Client: The target is a prophage protein from Lactococcus, possibly just one domain of it: MALKIEQNITITGTSTINGENAVSYYATVPTSGGNSYFNMNVTNQALYDANRKEMRKDESEFRAKVYEVEDEIASAE

The starting antibody Fv, numbered sequentially along each chain: VH: EVQLVESGAEVVKPGASVKMSCKASGYTFTSRRMHWIKQTPGQGLEWIGAIDPGKGKTSYTQKFKVKATLTSDKSSSTAYMQLSSLTSEDSAVYFCARGGEKYYTGLEYWGQGTSVTVSS VL: DIVMTQSPASLTVSLGQRATISCRASKSVERNGVGFLHWYQQRPGQPPKLLIYLAAYLASGVPARFNGSGSGTDFTLNIHPVEEEDAATYYCQHKHGLLLTFGSGTKLEIK

Backbone model:
Amino acid sequence: MALKIEQNITITGTSTINGENAVSYYATVPTSGGNSYFNMNVTNQALYDANRKEMRKDESEFRAKVYEVEDEIASAE
Amino acid sequence: EVQLVESGAEVVKPGASVKMSCKASGYTFTSRRMHWIKQTPGQGLEWIGAIDPGKGKTSYTQKFKVKATLTSDKSSSTAYMQLSSLTSEDSAVYFCARGGEKYYTGLEYWGQGTSVTVSS
Amino acid sequence: DIVMTQSPASLTVSLGQRATISCRASKSVERNGVGFLHWYQQRPGQPPKLLIYLAAYLASGVPARFNGSGSGTDFTLNIHPVEEEDAATYYCQHKHGLLLTFGSGTKLEIK
Repeated sequence: MALKIEQNITITGTSTINGENAVSYYATVPTSGGNSYFNMNVTNQALYDANRKEMRKDESEFRAKVYEVEDEIASAE
Repeated sequence: EVQLVESGAEVVKPGASVKMSCKASGYTFTSRRMHWIKQTPGQGLEWIGAIDPGKGKTSYTQKFKVKATLTSDKSSSTAYMQLSSLTSEDSAVYFCARGGEKYYTGLEYWGQGTSVTVSS
Repeated sequence: DIVMTQSPASLTVSLGQRATISCRASKSVERNGVGFLHWYQQRPGQPPKLLIYLAAYLASGVPARFNGSGSGTDFTLNIHPVEEEDAATYYCQHKHGLLLTFGSGTKLEIK
């Protein structure tokens, strides 16, 4: 049996409207090139519903950042 | 304020080499890749490659792997591109460019361009 | 290898009308509903300027008369109403890994 070590890059974000948090984002990208984990938690549903267009934009930008990190790890190998 | 300032125009002979520079300011030089783009009237924009100034790692389009060499100097916050074995097809404007501050947003900052003319 | 083909290569549009520029990728540039395609404007004698990122979102300072749309392999830039300062060449651009690919370009002239 041998020691197995994994390292991850953690990426977090929040969507805010007028200083109030509406969504929290969390992702991990394994430095070994395995599968990433992504989580989105709506922390204020009323604020999210009132601002859906901007909330969808924020989600797209966060996902794009996660993919940027994945691509950088893949190219370093 | 992010600024990319490129070196001046070059007139060079066929077979020679040229080395141009892109001096960056207004951000941490090692925090972003520097990209190089060729522009000719008949071929539009062509991505040459990029350098990670922190790690020194380069990526090139296959077409430019032999033609172009990308380097950088952390102490002067300057990226360099050398073009070798010049022919008239290398006459172009060459831009340096950097990605944006937020996420994966494309090339937001551009130098003014370096004109290279290969002439006998 | 992704080839980015723009159409038309050039067009002339009357002031105040709509200009429509297409970009087609040889393979999908979309990842989980996010289109990794950007649009640039280049006026004569100037470097390119980022207009639209991730297919649909305006870059800072870009007026709302610019609109990006599309998915998968087919993307569109619309300009309405067209103004004199819009005379330029427009490029789409995709990133795959660390490699960037520009489209063939579309020259817009204002009549």

Consultant: All structures and binding changes here come from a computational model assessing predicted interfaces, not from measurement.

Client: Suppose the first candidate changes light Asn32 to Lys. What happens to binding?

Consultant: Predicted binding stays put, so the starting design remains the template. In CDR-L1, asparagine both rests against target Tyr67 and hydrogen-bonds to it. Lysine keeps only the packing, which suggests that this hydrogen bond is worth little.

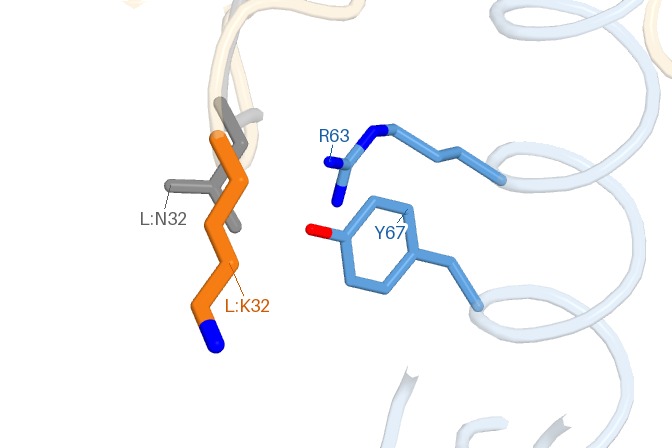
Light Asn32 to Lys beside target Arg63 and Tyr67, with the old side chain gray, the new one orange and target residues blue. Each close-up shows one of several predicted models, with close polar atoms joined by dashes; only those that persist from model to model count as bonds in the text.

Client: Does light Arg31 to Pro with light Leu98 to Ala improve binding, or is it a liability?

Consultant: It's a severe predicted liability, leaving no reliable pose. Arg31 in CDR-L1 lies against target Tyr67 and forms salt bridges with target Glu70 and Asp71, while Leu98 in CDR-L3 touches target Ser75. Proline removes the charge and constrains the loop, and alanine shortens the reach. Either could be responsible.

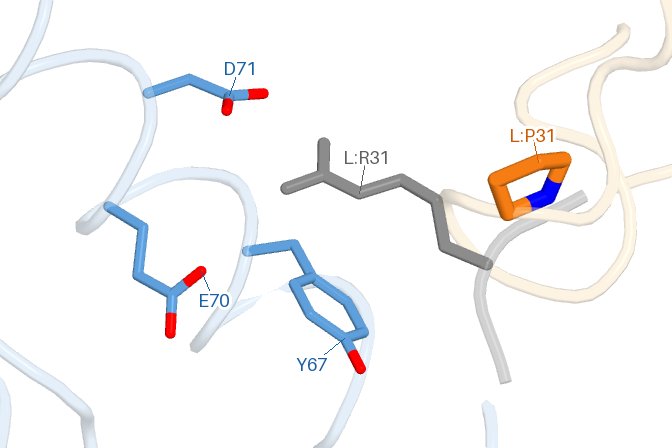
Light Arg31 to Pro, laid onto the template's pose, with target Tyr67, Glu70 and Asp71.

Client: Rate light Tyr57 to His as a modification.

Consultant: Harmful, by prediction. This CDR-L2 tyrosine covers target Lys57 and Ser60 and hydrogen-bonds to the serine. Histidine keeps that bond and the lysine contact but no longer packs against the serine, so the larger ring's coverage probably matters.

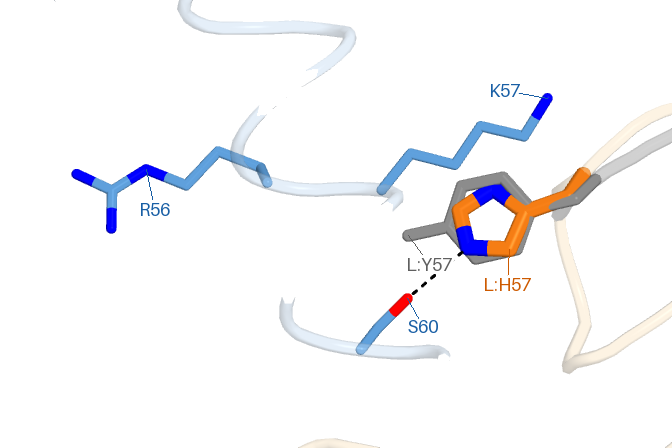
Light Tyr57 to His near target Arg56, Lys57 and Ser60.

Client: Is heavy Tyr104 to Arg with light Leu54 to Tyr favourable for binding?

Consultant: No, the prediction is strongly unfavourable, with no trustworthy placement on the target. Heavy Tyr104 in CDR-H3 sits against target Ala64 and Glu68, and light Leu54 in CDR-L2 against target Glu61 and Ala64. Adding both charge and bulk around that small alanine may spoil a close fit.

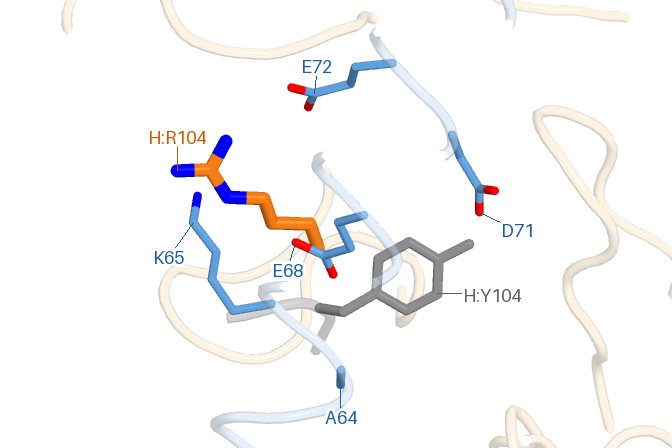
Heavy Tyr104 to Arg with target Ala64, Lys65, Glu68, Asp71 and Glu72.

Client: Is light Tyr53 to Asn with light Leu98 to Thr deleterious?

Consultant: Yes, severely so in the model, which again finds no convincing pose. Framework Tyr53 packs against and hydrogen-bonds to target Glu61, and Leu98 meets target Ser75. Smaller polar replacements may fall short at both ends of the site, but I can't apportion the blame.

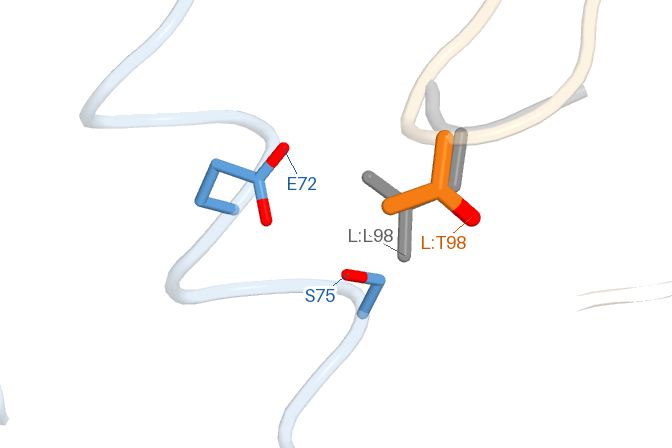
Light Leu98 to Thr near target Glu72 and Ser75.

Client: Judge the light Asn32 to Gly candidate: does binding drop?

Consultant: No, predicted binding climbs, and this becomes the template. The hydrogen bond and packing with target Tyr67 give way to glancing contact with target Arg63 and Tyr67. Since lysine makes no difference here, the loop may gain more from glycine's backbone freedom than from either side chain.

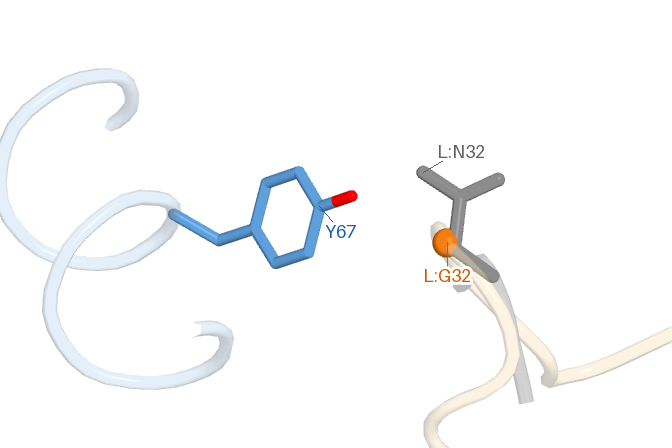
Light Asn32 to Gly beside target Tyr67.

Client: What happens to binding with light Tyr57 to Gln?

Consultant: It is expected to decrease. Glutamine still touches target Lys57 but loses both packing and hydrogen bonding with target Ser60, again suggesting that tyrosine's broad ring suits this spot. Farther away, the salt bridge between heavy Arg33 and target Glu72 also disappears.

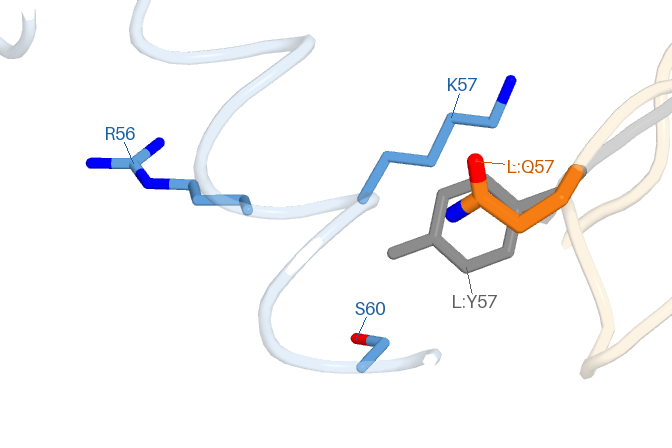
Light Tyr57 to Gln near target Arg56, Lys57 and Ser60.

Client: Does heavy Glu108 to Asp with light Gly32 to Asn help or hurt?

Consultant: It hurts predicted binding. Neither acid at heavy 108, in CDR-H3, makes lasting contact with the target. Asparagine recovers its hydrogen bond and packing with target Tyr67, yet it also undoes the earlier gain from glycine, which is the likelier cause.

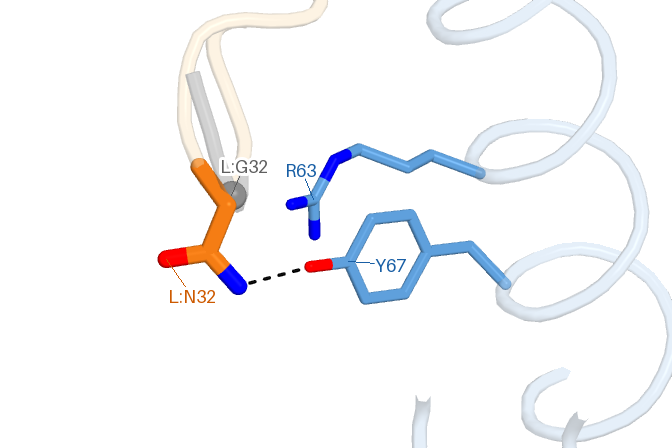
Light Gly32 to Asn beside target Arg63 and Tyr67.

Client: How do you rate heavy Tyr104 to Arg with light Arg31 to His?

Consultant: Harmful, the model says. In this template, heavy Tyr104 lies against target Glu61, Ala64 and Lys65. Arginine instead touches target Glu68 and brings its positive charge near that lysine. Light His31 keeps contact with target Tyr67 but loses the salt bridges to target Glu70 and Asp71. Repulsion and lost attraction could both contribute.

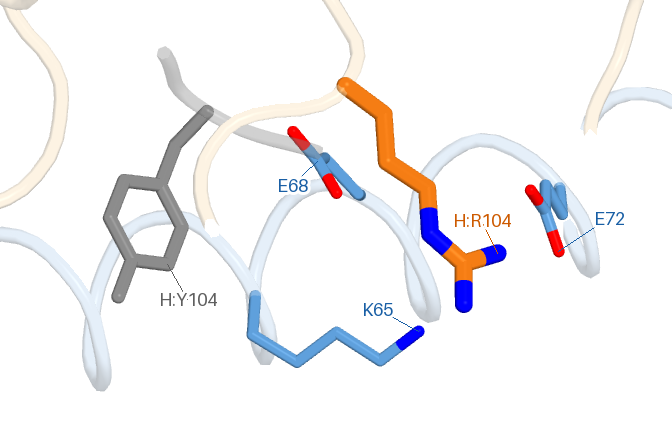
Heavy Tyr104 to Arg, with the old binder laid onto the new pose, near target Lys65, Glu68 and Glu72.

Client: Would light Phe36 to Met with light His96 to Glu be favourable?

Consultant: Yes, it is predicted to be favourable, and both changes enter the template. Met36 in CDR-L1 packs against target Ala64 and Tyr67 as phenylalanine does, while position 96 in CDR-L3 has no persistent target contact either way. Light Arg31 gains a backbone hydrogen bond to target Tyr67, and light Leu54 now reaches target Ser60. Flexible methionine may let the surfaces settle together, though the credit belongs to the pair.

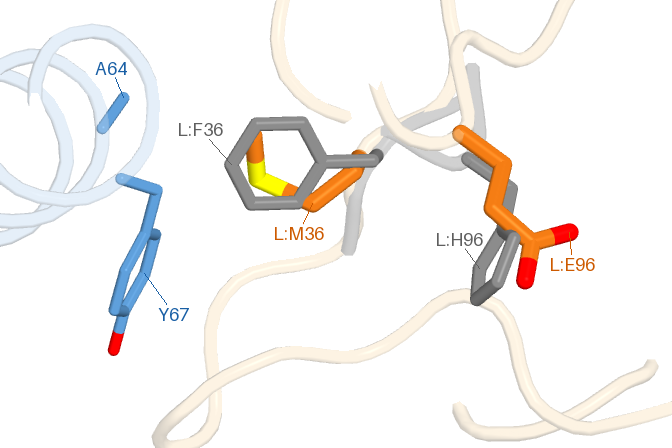
Light Phe36 to Met and light His96 to Glu, with target Ala64 and Tyr67.

Client: Is heavy Tyr103 to Arg with light Tyr57 to Asn deleterious?

Consultant: Yes, deleterious by prediction. Heavy Tyr103 in CDR-H3 rests on target Lys65 and Glu68, whereas arginine retains only the glutamate. Light Asn57 touches target Lys57 and hydrogen-bonds to target Ser60 but, like histidine, fails to pack against it. That fits the earlier losses at light 57, although the arginine may contribute too.

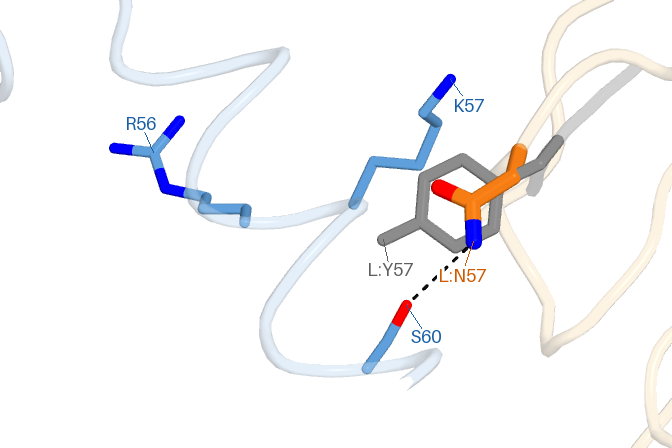
Light Tyr57 to Asn near target Arg56, Lys57 and Ser60.

Client: Judge heavy Lys55 to Asn with heavy Tyr103 to Gly: does binding drop?

Consultant: No, computed binding climbs, and both changes are carried forward. Position 55 in CDR-H2 has no stable target contact before or after. Gly103 only grazes target Lys65 and Glu68, where tyrosine packs, and heavy Lys57 loses its hydrogen bond to the backbone of target Ser75. The contacts don't explain this gain, but the ring appears dispensable.

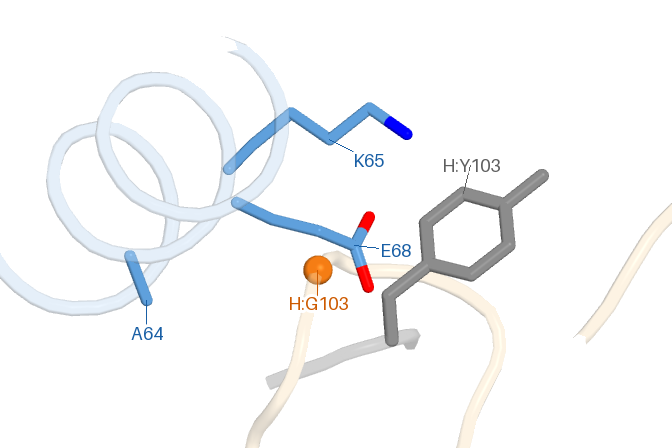
Heavy Tyr103 to Gly near target Ala64, Lys65 and Glu68.

Client: If heavy Ser31 changes to Asn, what happens?

Consultant: Predicted binding stays put, as does the template. Neither small polar residue at this CDR-H1 position engages the target consistently, so there seems little to gain or lose.

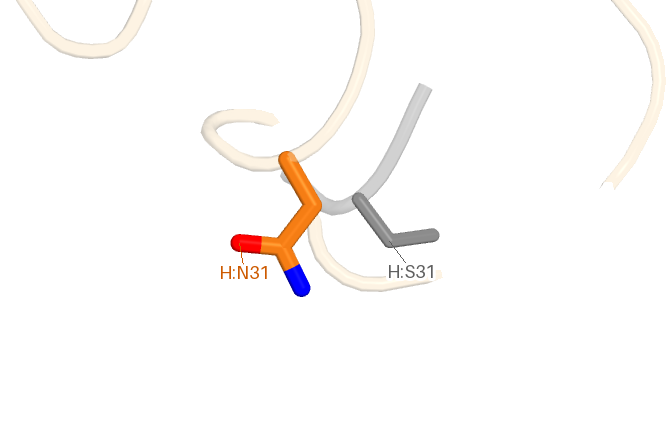
Heavy Ser31 to Asn, with no target residue close enough to draw.

Client: Is heavy Arg33 to Glu with heavy Gly103 to Asn an improvement or a liability?

Consultant: A major liability in the prediction. Arg33 in CDR-H1 forms a salt bridge with target Glu72, while glutamate carries the same charge as that partner and makes no lasting contact. Asn103 just brushes target Glu68. Heavy Lys102's salt bridge to target Glu61 also gives way to simple packing, and heavy Tyr104 gains contact with target Glu68. I suspect the charge reversal most, though it isn't isolated.

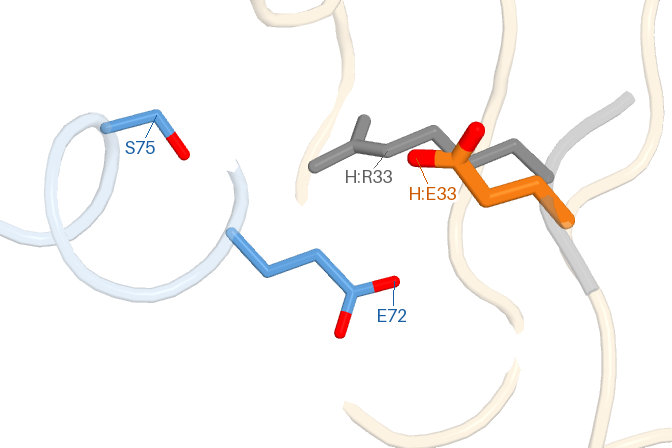
Heavy Arg33 to Glu near target Glu72 and Ser75.

Client: Rate heavy Gly103 to Gln.

Consultant: Neutral, by prediction, so glycine stays. Glutamine replaces a faint touch with a hydrogen bond to target Lys65, and light Lys95 gains a salt bridge to target Glu68. The cost of ordering flexible side chains and displacing water may cancel those gains.

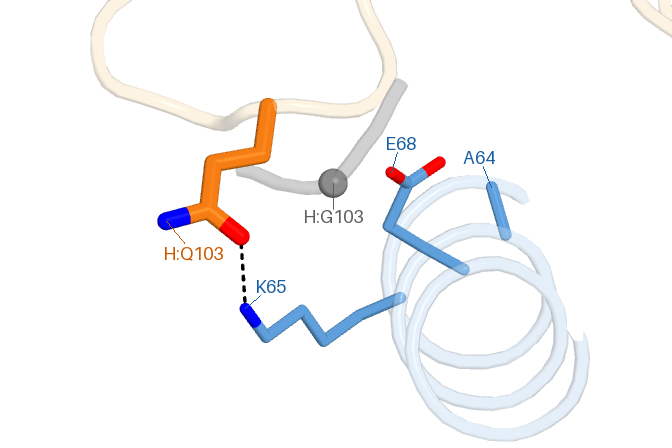
Heavy Gly103 to Gln near target Ala64, Lys65 and Glu68.

Client: Is heavy Ser31 to Asn with heavy Lys57 to Gln favourable?

Consultant: Neither favourable nor harmful in the model, and the template stands. Position 31 again makes no steady contact. In CDR-H2, Lys57 only skims target Ala76, whereas glutamine hydrogen-bonds to the backbone of target Ser75. That bond at the edge of the site appears to add little.

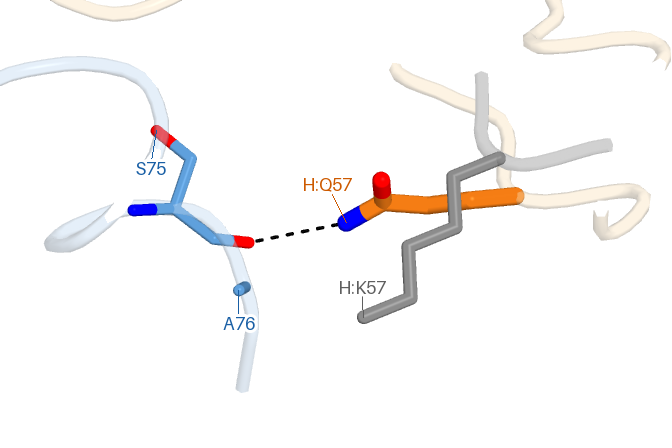
Heavy Lys57 to Gln near target Ser75 and Ala76.

Client: Is light Tyr53 to Arg with light Leu54 to Glu deleterious?

Consultant: Yes, the predicted loss is large, and no dependable pose emerges. Tyr53 packs against and hydrogen-bonds to target Glu61, while Leu54 covers target Ser60, Glu61 and Ala64. Arginine might in principle pair with Glu61, but the new glutamate could repel it, and burying either charge would be costly.

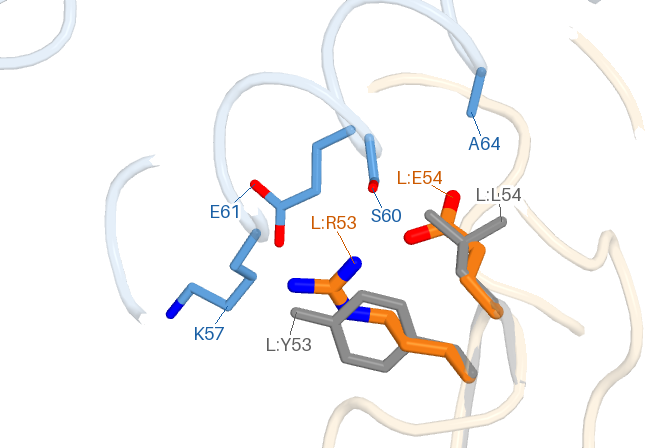
Light Leu54 to Glu and light Tyr53 to Arg, laid onto the template's pose, with target Lys57, Ser60, Glu61 and Ala64.

Client: Judge heavy Lys102 to Asn: does binding drop?

Consultant: Yes, it is predicted to drop. This CDR-H3 residue trades its salt bridge with target Glu61 for a hydrogen bond to that residue's backbone and packing against target Ala64 and Lys65. Heavy Gly103 and Tyr104 gain contacts with target Glu68, and Tyr104 with target Tyr67, but light Gly32 loses its backbone hydrogen bond to that tyrosine. The additions apparently can't make up for the lost charge pair and bond.

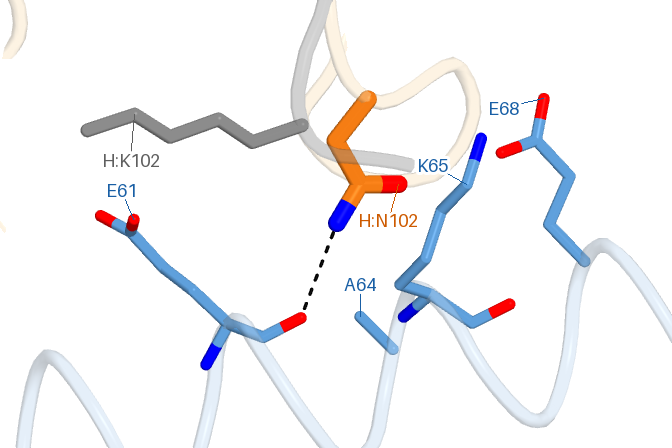
Heavy Lys102 to Asn with target Glu61, Ala64, Lys65 and Glu68.

Client: Which design comes out best overall?

Consultant: The one carrying light Asn32 to Gly, Phe36 to Met and His96 to Glu, plus heavy Lys55 to Asn and Tyr103 to Gly. It is predicted to bind far better than the start, with a confidently modelled interface: VH: EVQLVESGAEVVKPGASVKMSCKASGYTFTSRRMHWIKQTPGQGLEWIGAIDPGNGKTSYTQKFKVKATLTSDKSSSTAYMQLSSLTSEDSAVYFCARGGEKGYTGLEYWGQGTSVTVSS VL: DIVMTQSPASLTVSLGQRATISCRASKSVERGGVGMLHWYQQRPGQPPKLLIYLAAYLASGVPARFNGSGSGTDFTLNIHPVEEEDAATYYCQHKEGLLLTFGSGTKLEIK

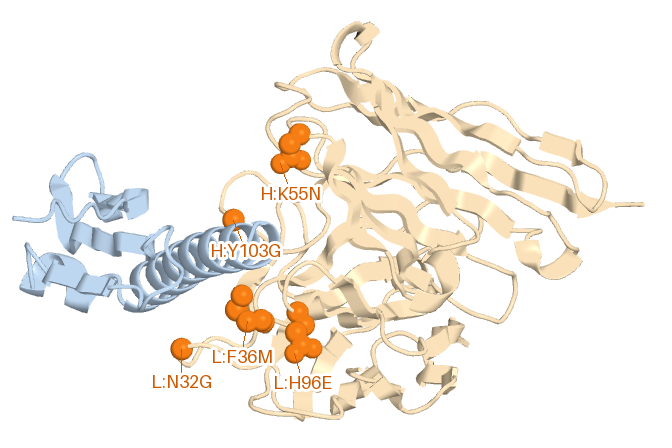
The whole final complex, with the target pale blue, the binder pale orange and side chains that differ from the start as orange spheres.

Client: What does this target want from a binder?

Consultant: The predictions favour positive side chains facing the acids on its helical surface: heavy Lys102 at target Glu61, heavy Arg32 at target Glu68, heavy Arg33 at target Glu72, and light Arg31 at target Glu70 and Asp71. Of these, only Lys102 is changed on its own.

They also favour uncharged packing: light Tyr57 over target Lys57 and Ser60, light Tyr53 at target Glu61, and light Leu54 and Met36 around target Ala64. Light Val34 meets target Ser60 and Arg63, light Leu98 meets target Ser75, and heavy Tyr104 makes a backbone hydrogen bond with target Glu68. Glycine suits light 32, and either glycine or glutamine serves at heavy 103.

They argue against smaller polar residues at light 57 and against removing the salt bridges. On evidence from paired changes, they also disfavour arginine at heavy 104, near target Lys65, and charges at light 53 and 54. An extra hydrogen bond alone is no reason to expect tighter binding.